Let's begin with the starting design, an antibody Fv, and how it sits on its target, a degenerate bacterial transposase or possibly one domain of it.

Target: MTIQLSDLGQVYLVCGKTDMRQGIDSLAYLIKSQFNLDPFSGQVYLFCGGRKDRFKALYWDGQGFWLLYKRFENGKLTWPNNEEEVKALTSEQVDWLMKGFSIIPKINVSKSRDFY

Starting design: VH: QVQLVQSGAEVKKPGASVKVSCKASGYTFTSRIFHWVRQAPGQGLEWMGTIRPSIGYTNYAQKFQGRVSMTRDTSTSTVYMELSSLRYEDTAVYYCARHDRRKDPSSGKWRVIVGAYWGQGTLVTVSS VL: QSVLTQPASVSGSPGQSITISCTGTSSDLEMLKAASWYQQHPGKAPKLMIYEVSNRPSGVSSRFSGSKSGNTASLTISGLQAEDEADYYCFSLGLSSDDVFGGGTKLTVL

Folding the sequences together gives this model.
Amino acid sequence: MTIQLSDLGQVYLVCGKTDMRQGIDSLAYLIKSQFNLDPFSGQVYLFCGGRKDRFKALYWDGQGFWLLYKRFENGKLTWPNNEEEVKALTSEQVDWLMKGFSIIPKINVSKSRDFY
Amino acid sequence: QVQLVQSGAEVKKPGASVKVSCKASGYTFTSRIFHWVRQAPGQGLEWMGTIRPSIGYTNYAQKFQGRVSMTRDTSTSTVYMELSSLRYEDTAVYYCARHDRRKDPSSGKWRVIVGAYWGQGTLVTVSS
Amino acid sequence: QSVLTQPASVSGSPGQSITISCTGTSSDLEMLKAASWYQQHPGKAPKLMIYEVSNRPSGVSSRFSGSKSGNTASLTISGLQAEDEADYYCFSLGLSSDDVFGGGTKLTVL
């Protein structure tokens, strides 16, 4: 089964480095207190740590919180570093993220990763 | 130096709408969150909602859902609060307030300072 | 009506210390972790005195301090002065509910 984050709701990216040891309650508090976003909105909130090879997605489904944690086995994410910003991602940007590509795809399209 | 300058006092009839502006200066406009707060005569402060100008994200108090709209114009560094279907009890001073953010040097954690700066207030009177 | 309960009034004499309480009554109000306090003189906009329970912004006298124990946040004013006579409001973020102000406390300096 393929997880389609953009089908759950609007996807928001929390820029900058997040402490990835945080669980559901700490991340919900962080997005409300630091960014004034509603953790119960039914939207998807994305976080990345310093390793840049993985992200967490926090999602309220009306009954409970899901915390999705994806690790890429090759390559690194391009994650915006402005700690004061939140970006609303389009469906295309979410697709790029899920493939490990840059989520800012102006005219600088990333190459496919090499396979051996 | 941060300044929040609000639009002037307004008199409206029941059922009308009012749009209050709050013009910000002295900082990067899109990097901060704005709160709208009102105070009826002789009453306490009442939170109405927030807007994050960079993405237009809004969060409204349950009481005002369906009657309030918060918007921004980044070219003029201005946030707006529009309240529709006005009633007599909507007579109040309406404030915009801006948060600030400060990185704690000892822990490296960001702290959010809610209501660090306030506009002067806008009196809206609802009368027939 | 506010889920944050403050005493309606408190009073003290110049030089004394007073404490204003702010108590949450709902499980949704664990957000008092980030309680803030505002001072308001008649006819003026509120002024931030304390943020995140115990932090003073630049320009606020060290006579003002904040603390929290359980579901109660407290604002303490030491060395009370006539200029401290004002209304005081606590504020809390809501996680599953609205952000909210307390009902306010009128401080009288006798």
């Amino acid at each position: 089964m393929t997880i389609q984050l953009s089908d759950l709701g609007q996807v928001y990216l929390v820029c900058g480095k997040t402490d990835m040891r945080q669980g559901i309650d700490s991340l919900a508090y962080l997005i409300k207190s630091q960014f004034n976003l509603d953790p119960f909105s039914g939207q998807v909130y994305l976080f990345c740590g310093g390793r840049k090879d993985r992200f967490k997605a926090l999602y309220w489904d009306g009954q409970g919180f899901w915390l999705l944690y994806k690790r890429f086995e090759n390559g690194k994410l391009t994650w915006p570093n402005n700690e004061e910003e939140v970006k609303a991602l389009t469906s295309e940007q979410v697709d790029w993220l899920m493939k490990g590509f840059s989520i800012i795809p102006k005219i600088n399209v990333s190459k496919s990763r090499d396979f051996y | 130096q941060v300044q929040l300058v609000q639009s002037g006092a307004e008199v409206k009839k029941p059922g009308a709408s009012v749009k209050v502006s709050c013009k910000a200066s002295g900082y990067t406009f899109t990097s901060r969150i704005f709160h709208w707060v009102r105070q009826a005569p002789g009453q306490g402060l009442e939170w109405m909602g927030t807007i994050r100008p960079s993405i237009g994200y809004t969060n409204y108090a349950q009481k005002f859902q369906g009657r309030v709209s918060m918007t921004r114009d980044t070219s003029t560094s201005t946030v707006y609060m529009e309240l529709s279907s006005l009633r007599y009890e909507d007579t109040a001073v309406y404030y915009c307030a801006r948060h600030d953010r400060r990185k704690d040097p000892s822990s490296g954690k960001w702290r959010v300072i809610v209501g660090a700066y306030w506009g002067q207030g806008t009196l809206v009177t609802v009368s027939s | 009506q506010s889920v944050l309960t403050q005493p309606a009034s408190v009073s003290g004499s110049p030089g004394q210390s007073i404490t204003i309480s702010c108590t949450g009554t709902s499980s949704d109000l664990e957000m008092l972790k980030a309680a803030s306090w505002y001072q308001q003189h008649p006819g003026k906009a509120p002024k931030l005195m304390i943020y995140e329970v115990s932090n003073r912004p630049s320009g606020v006298s060290s006579r003002f301090s904040g603390s929290k124990s359980g579901n109660t946040a407290s604002l303490t004013i030491s060395g009370l002065q006539a200029e401290d006579e004002a209304d005081y409001y606590c504020f809390s973020l809501g996680l599953s509910s609205d952000d909210v102000f307390g009902g306010g406390t009128k401080l009288t300096v006798l």

Every complex here is a computed model, and every binding outcome is a prediction drawn from it. Binder residues carry HC or LC, for heavy or light chain, and are numbered sequentially along each chain. Residues without a prefix belong to the target.

The light chain lies against a target helix at Tyr29, Lys32 and Ser33, and reaches the following loop at Pro39 and Phe40. HC Ile55 and HC Tyr57 rest on Tyr12, in a strand, while HC Arg52 spans Phe35 and Val86. HC Arg32, HC Arg101 and HC Trp110 meet an acidic loop at Glu83 and Glu84. Each trial mutates the best design so far, which we call the parent sequence.

## Trial 1: HC Ser54Thr

With HC Ser54Thr, the modelled interaction gets weaker. Serine only grazes Val86, and threonine finds no lasting contact. Next door, HC Ile55 leaves Tyr12, and farther off, HC Trp110 loses its backbone hydrogen bond to Gln34. The added methyl group may disturb the loop's shape.

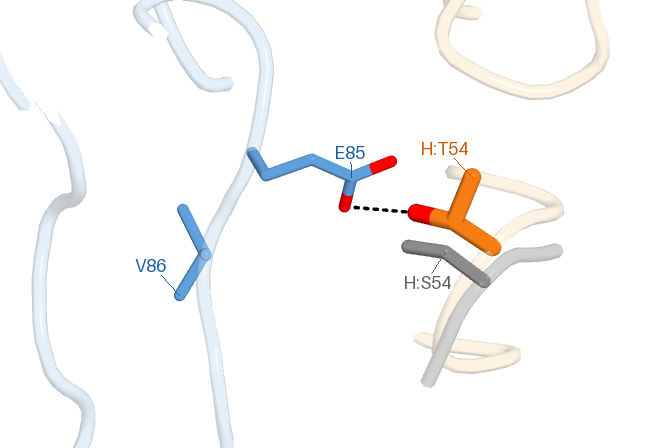
HC Ser54Thr, with the old side chain gray, the new one orange, and target Glu85 and Val86 blue. Each close-up shows one of several predicted models, with close polar atoms joined by dashes; some don't hold up in repeat predictions, and the text doesn't count them.

## Trial 2: HC Trp110Ile and LC Asp99Tyr

Together, HC Trp110Ile and LC Asp99Tyr are predicted to be strongly deleterious. Tryptophan's hydrogen bonds to Gln34 and Glu83 give way to glancing contacts, and uncharged tyrosine cannot replace aspartate's salt bridge to Lys32. Either loss could matter.

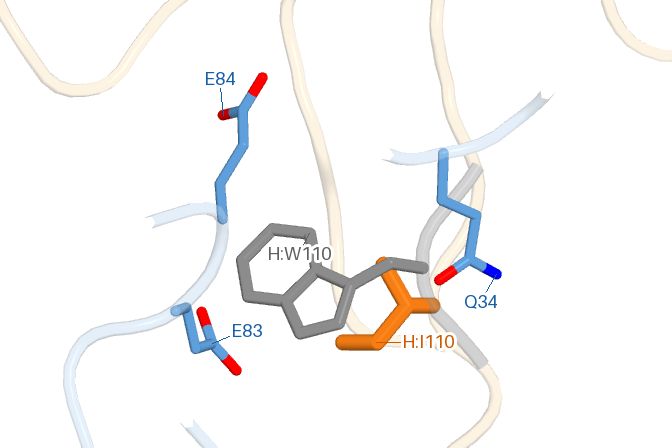
HC Trp110Ile beside target Gln34, Glu83 and Glu84.

## Trial 3: LC Leu95Val

LC Leu95Val is predicted to be neutral. Leucine lies against Lys32 and Pro39, whereas the shorter valine settles on Tyr29. One nonpolar contact may compensate for another, but without a gain we keep leucine.

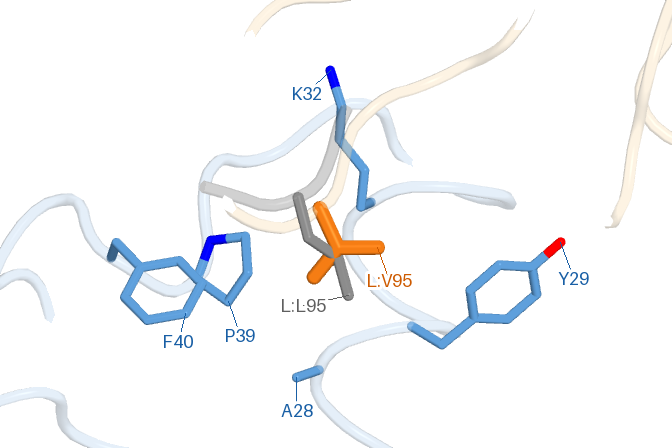
LC Leu95Val near target Tyr29, Lys32 and Pro39.

## Trial 4: HC Ile33Pro and HC Trp110His

Combine HC Ile33Pro with HC Trp110His, and the modelled interaction gets stronger. Yet both new residues touch less. Proline only skims Phe35 and Asn36, where isoleucine packs, and histidine keeps the backbone bond to Gln34 but lets go of Glu83.

The benefit may be indirect, since HC Arg101 now leans on Phe35 and the LC Glu30 backbone bonds to Tyr29. We cannot credit either mutation alone, and both enter the parent sequence.

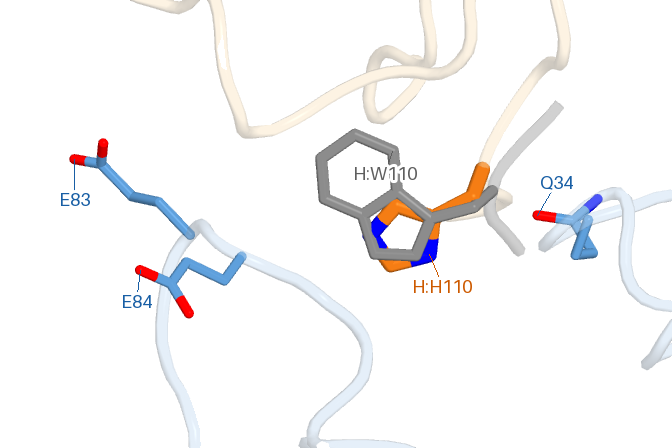
HC Trp110His with target Gln34, Glu83 and Glu84.

## Trial 5: HC Tyr57Asn and HC His110Tyr

The pairing of HC Tyr57Asn and HC His110Tyr is predicted to be harmful. HC Tyr57 packs against Tyr12 and Leu37 and hydrogen-bonds to Tyr45 and the Asp38 backbone, while asparagine retains only Leu37. HC Tyr110 trades the Gln34 bond for one to Glu83. The missing ring at HC 57 is a plausible cause, though not an isolated one.

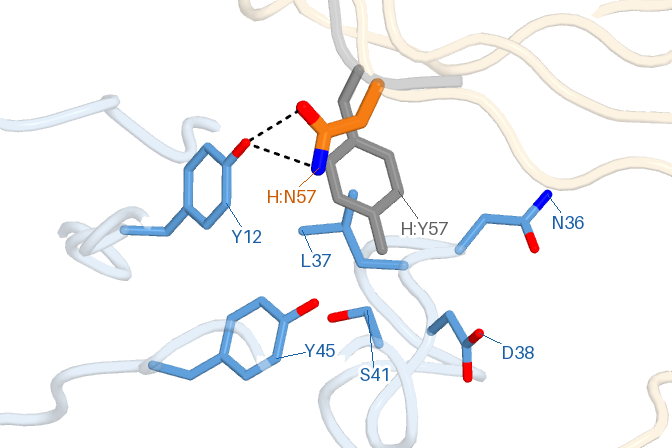
HC Tyr57Asn among target Tyr12, Leu37, Asp38 and Tyr45.

## Trial 6: LC Glu30Gly

LC Glu30Gly weakens the modelled interaction. Glutamate rests on Tyr29 and bonds to it through the backbone. Glycine scarcely reaches that residue, and LC Met31 slips off it too. Glycine's flexibility may explain why even a backbone bond is lost.

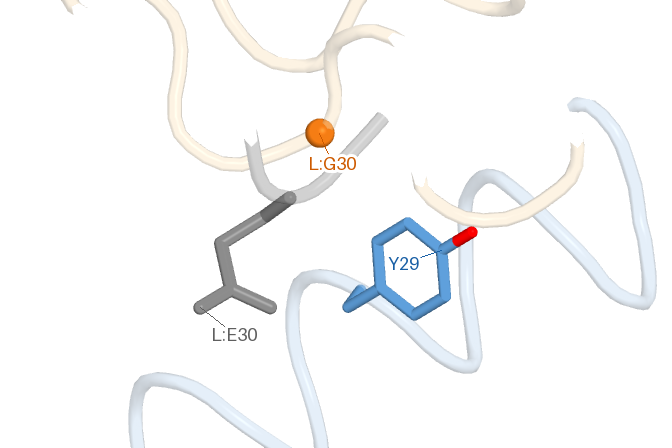
LC Glu30Gly next to target Tyr29.

## Trial 7: HC Ile55Ala and HC Val112Ala

Next come HC Ile55Ala and HC Val112Ala, jointly predicted to be deleterious. Isoleucine covers Tyr12, Val86, Lys87 and Ala88, and alanine holds none of them. At HC 112, packing shifts from Gln34 to Ser33. New contacts elsewhere apparently fail to repay the lost hydrophobic surface.

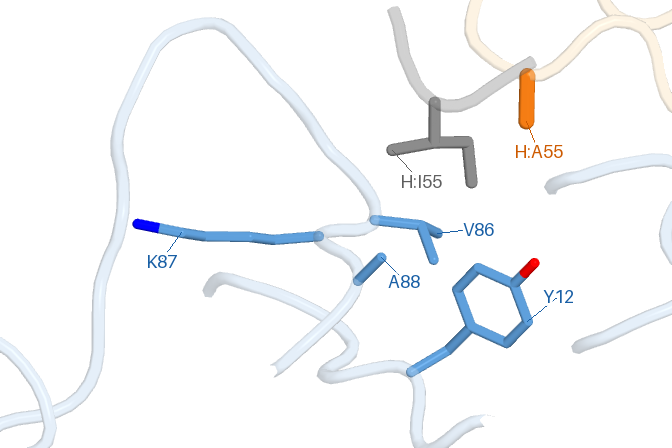
HC Ile55Ala facing target Tyr12, Val86, Lys87 and Ala88.

## Trial 8: HC Arg32Leu

The modelled interaction gets much weaker with HC Arg32Leu. In this parent sequence, arginine forms a salt bridge with Glu85, whereas leucine has no stable partner. Other binder contacts to Gln34 and Tyr29 also disappear. The acidic loop seems to favor a long, positive side chain here.

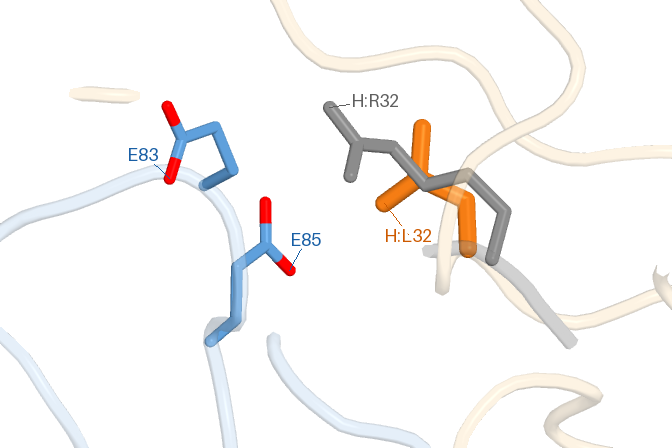
HC Arg32Leu near target Glu83 and Glu85.

## Trial 9: HC Tyr57Lys and LC Leu95Ile

HC Tyr57Lys with LC Leu95Ile is predicted to be very harmful. The original residues pack against Tyr12 and Leu37, and against Lys32 and Pro39, respectively. The mutant cannot be placed reliably on the target, so we have no new contacts to explain the drop.

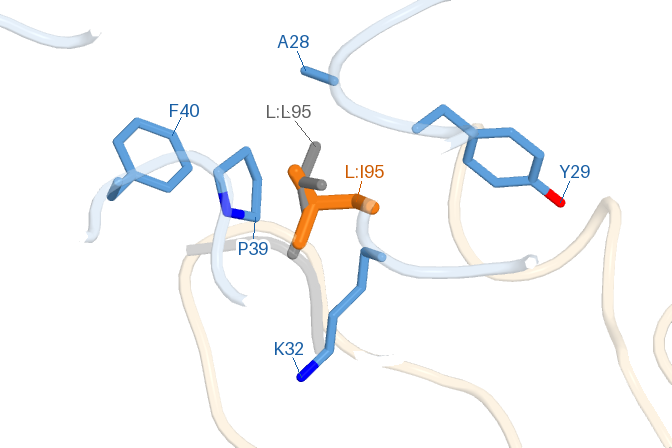
LC Leu95Ile with target Tyr29, Lys32 and Pro39.

## Trial 10: HC Val114Leu

HC Val114Leu is predicted to be beneficial. Neither side chain keeps contact with the target, so the effect is presumably indirect, perhaps through the shape of the third heavy-chain loop. HC His99 gains hydrogen bonds to Asn36 and the Ser33 backbone, and HC Arg52 regains one to the Glu84 backbone, although HC Thr50 and LC Glu30 lose bonds. Leucine joins the parent sequence.

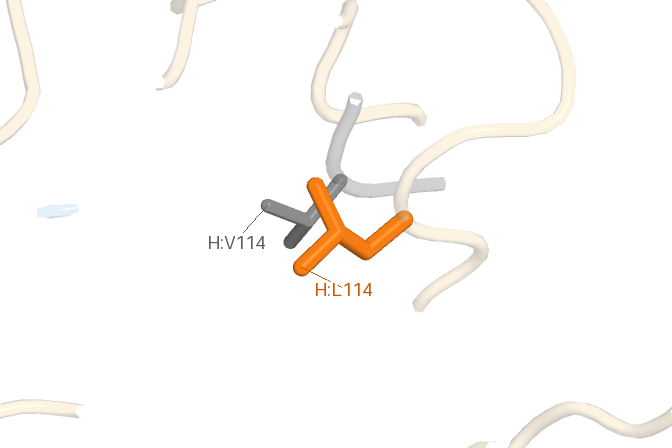
HC Val114Leu, with no target residue close enough to draw.

## Trial 11: HC Tyr57Phe

Removing a hydroxyl through HC Tyr57Phe is predicted to be harmless. The hydrogen bonds to Asp38 and Tyr45 go, but the ring packs against Tyr12, Leu37 and Asp38. This suggests that the ring's fit matters more than those bonds. The parent sequence keeps tyrosine.

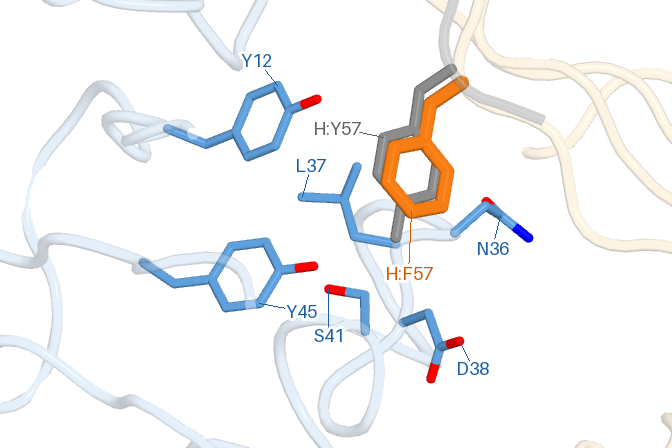
HC Tyr57Phe beside target Tyr12, Leu37, Asp38 and Tyr45.

## Trial 12: HC Arg101Met and LC Lys33Asp

With HC Arg101Met and LC Lys33Asp, the modelled interaction weakens sharply. Methionine packs against Gln34 and Glu84 but lacks arginine's hydrogen bonds to Gln34 and the Glu83 backbone. Aspartate merely brushes Tyr29, where lysine lies against it. Both mutations also make the binder more negative, which may suit this partly acidic site poorly.

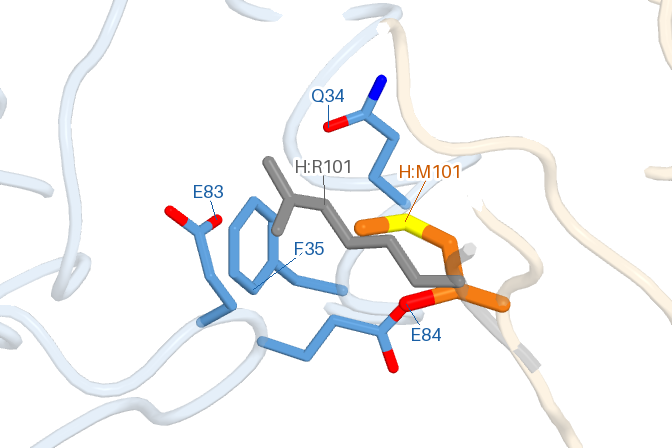
HC Arg101Met among target Gln34, Phe35, Glu83 and Glu84.

## Trial 13: HC Thr30Arg and HC Tyr57Trp

HC Thr30Arg plus HC Tyr57Trp is predicted to be highly deleterious. Threonine has no regular target contact, while tyrosine sits against Tyr12 and Leu37. Tryptophan might be too bulky there, but with two mutations and no trustworthy model of the complex, that remains a guess.

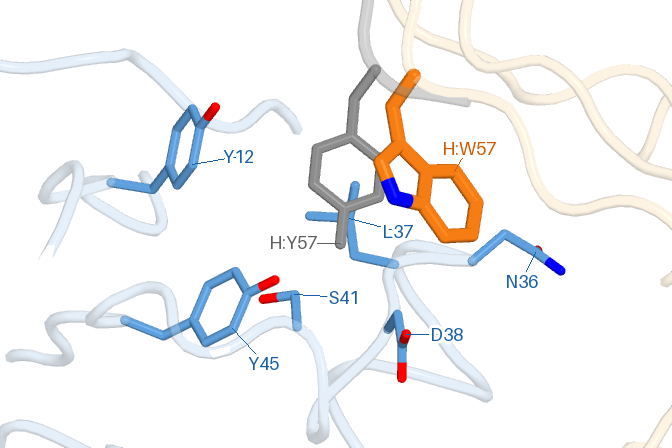
HC Tyr57Trp with target Tyr12, Leu37, Asp38 and Tyr45.

## Trial 14: HC Ile55Met

HC Ile55Met makes the modelled interaction far weaker. Methionine keeps Tyr12 but exchanges Val86 for Leu37. HC Arg52 makes the same exchange and loses its Glu84 bond. Hydrophobicity alone seems insufficient, and isoleucine's branched shape may keep this loop seated.

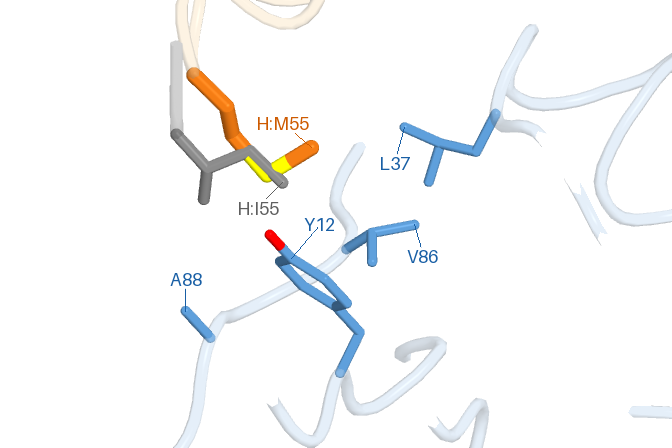
HC Ile55Met near target Tyr12, Leu37 and Val86.

## Trial 15: HC His110Asn

Now take HC His110Asn, which is predicted to be harmful. In the current parent sequence, histidine hydrogen-bonds to Glu83 as well as to Gln34. Asparagine keeps only the backbone bond to Gln34, perhaps because its reach is shorter.

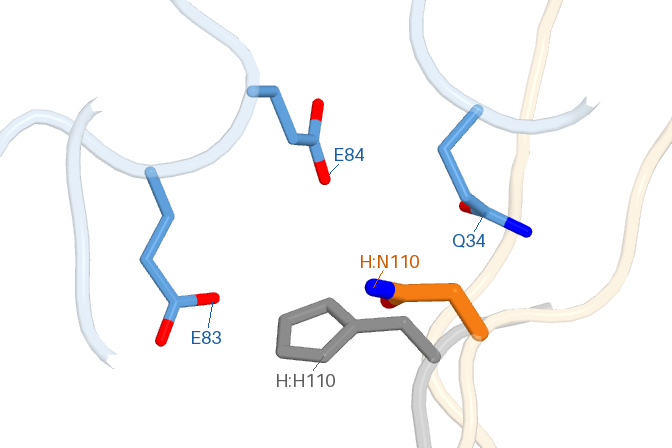
HC His110Asn beside target Gln34, Glu83 and Glu84.

## Trial 16: HC Pro33Phe

HC Pro33Phe is predicted to be deleterious. Phenylalanine adds Phe35 to proline's contact with Asn36, and HC Thr50 recovers its Asn36 bond. However, HC His99 loses its hold on Ser33 and Asn36, so the large ring may be crowding a useful neighbor.

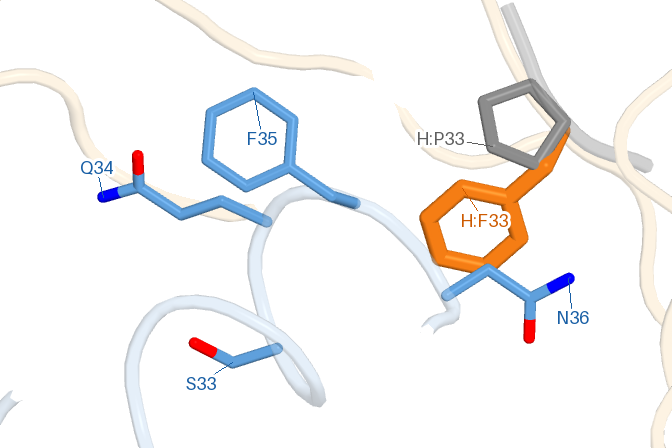
HC Pro33Phe facing target Ser33, Phe35 and Asn36.

## Trial 17: HC Val112Ile

Under HC Val112Ile, the modelled interaction gets weaker. Both side chains rest on Ser33 and Gln34, so the local contacts don't explain it. The one loss we see is elsewhere, in the bond from the LC Ala34 backbone to Tyr29.

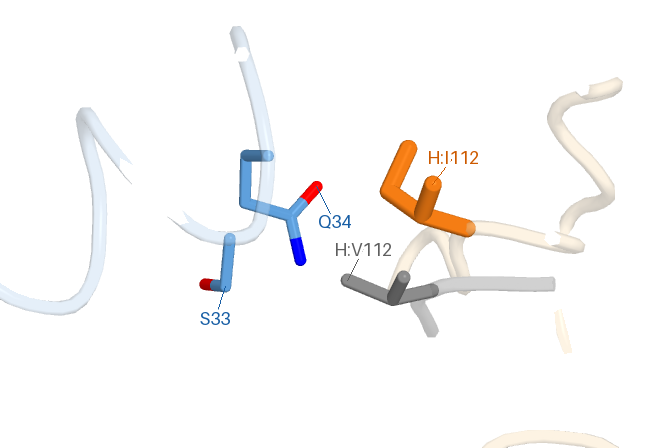
HC Val112Ile next to target Ser33 and Gln34.

## What the target wants

The best design carries HC Ile33Pro, HC Trp110His and HC Val114Leu, and its predicted binding is stronger than that of the starting design.

Final design: VH: QVQLVQSGAEVKKPGASVKVSCKASGYTFTSRPFHWVRQAPGQGLEWMGTIRPSIGYTNYAQKFQGRVSMTRDTSTSTVYMELSSLRYEDTAVYYCARHDRRKDPSSGKHRVILGAYWGQGTLVTVSS VL: QSVLTQPASVSGSPGQSITISCTGTSSDLEMLKAASWYQQHPGKAPKLMIYEVSNRPSGVSSRFSGSKSGNTASLTISGLQAEDEADYYCFSLGLSSDDVFGGGTKLTVL

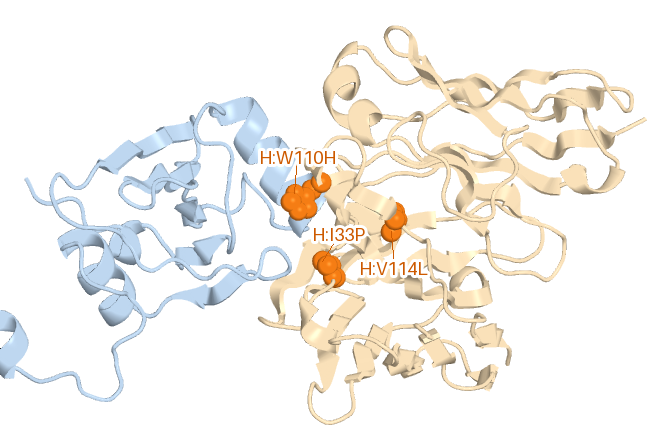
The whole final complex, with the target pale blue, the binder pale orange, and side chains that differ from the start as orange spheres.

So what do the predictions favor? Toward the acidic loop, they favor positive charge and hydrogen-bond donors: arginine at HC 32, histidine at HC 110 and probably arginine at HC 101. Around Tyr12, they favor branched isoleucine at HC 55 and a tyrosine or phenylalanine ring at HC 57, with HC Arg52 lying across Phe35 and Val86.

Along the helix, they favor valine at HC 112, light-chain packing on Tyr29 and probably the LC Asp99 salt bridge to Lys32. Compact proline at HC 33 and leucine at HC 114 may help HC His99 reach Ser33 and Asn36.

They disfavor removing those charges, putting glycine at LC 30, or adding bulk at HC 33, HC 54 or HC 112. Even a swap between hydrophobic residues can be costly in these models when it changes the side chain's shape.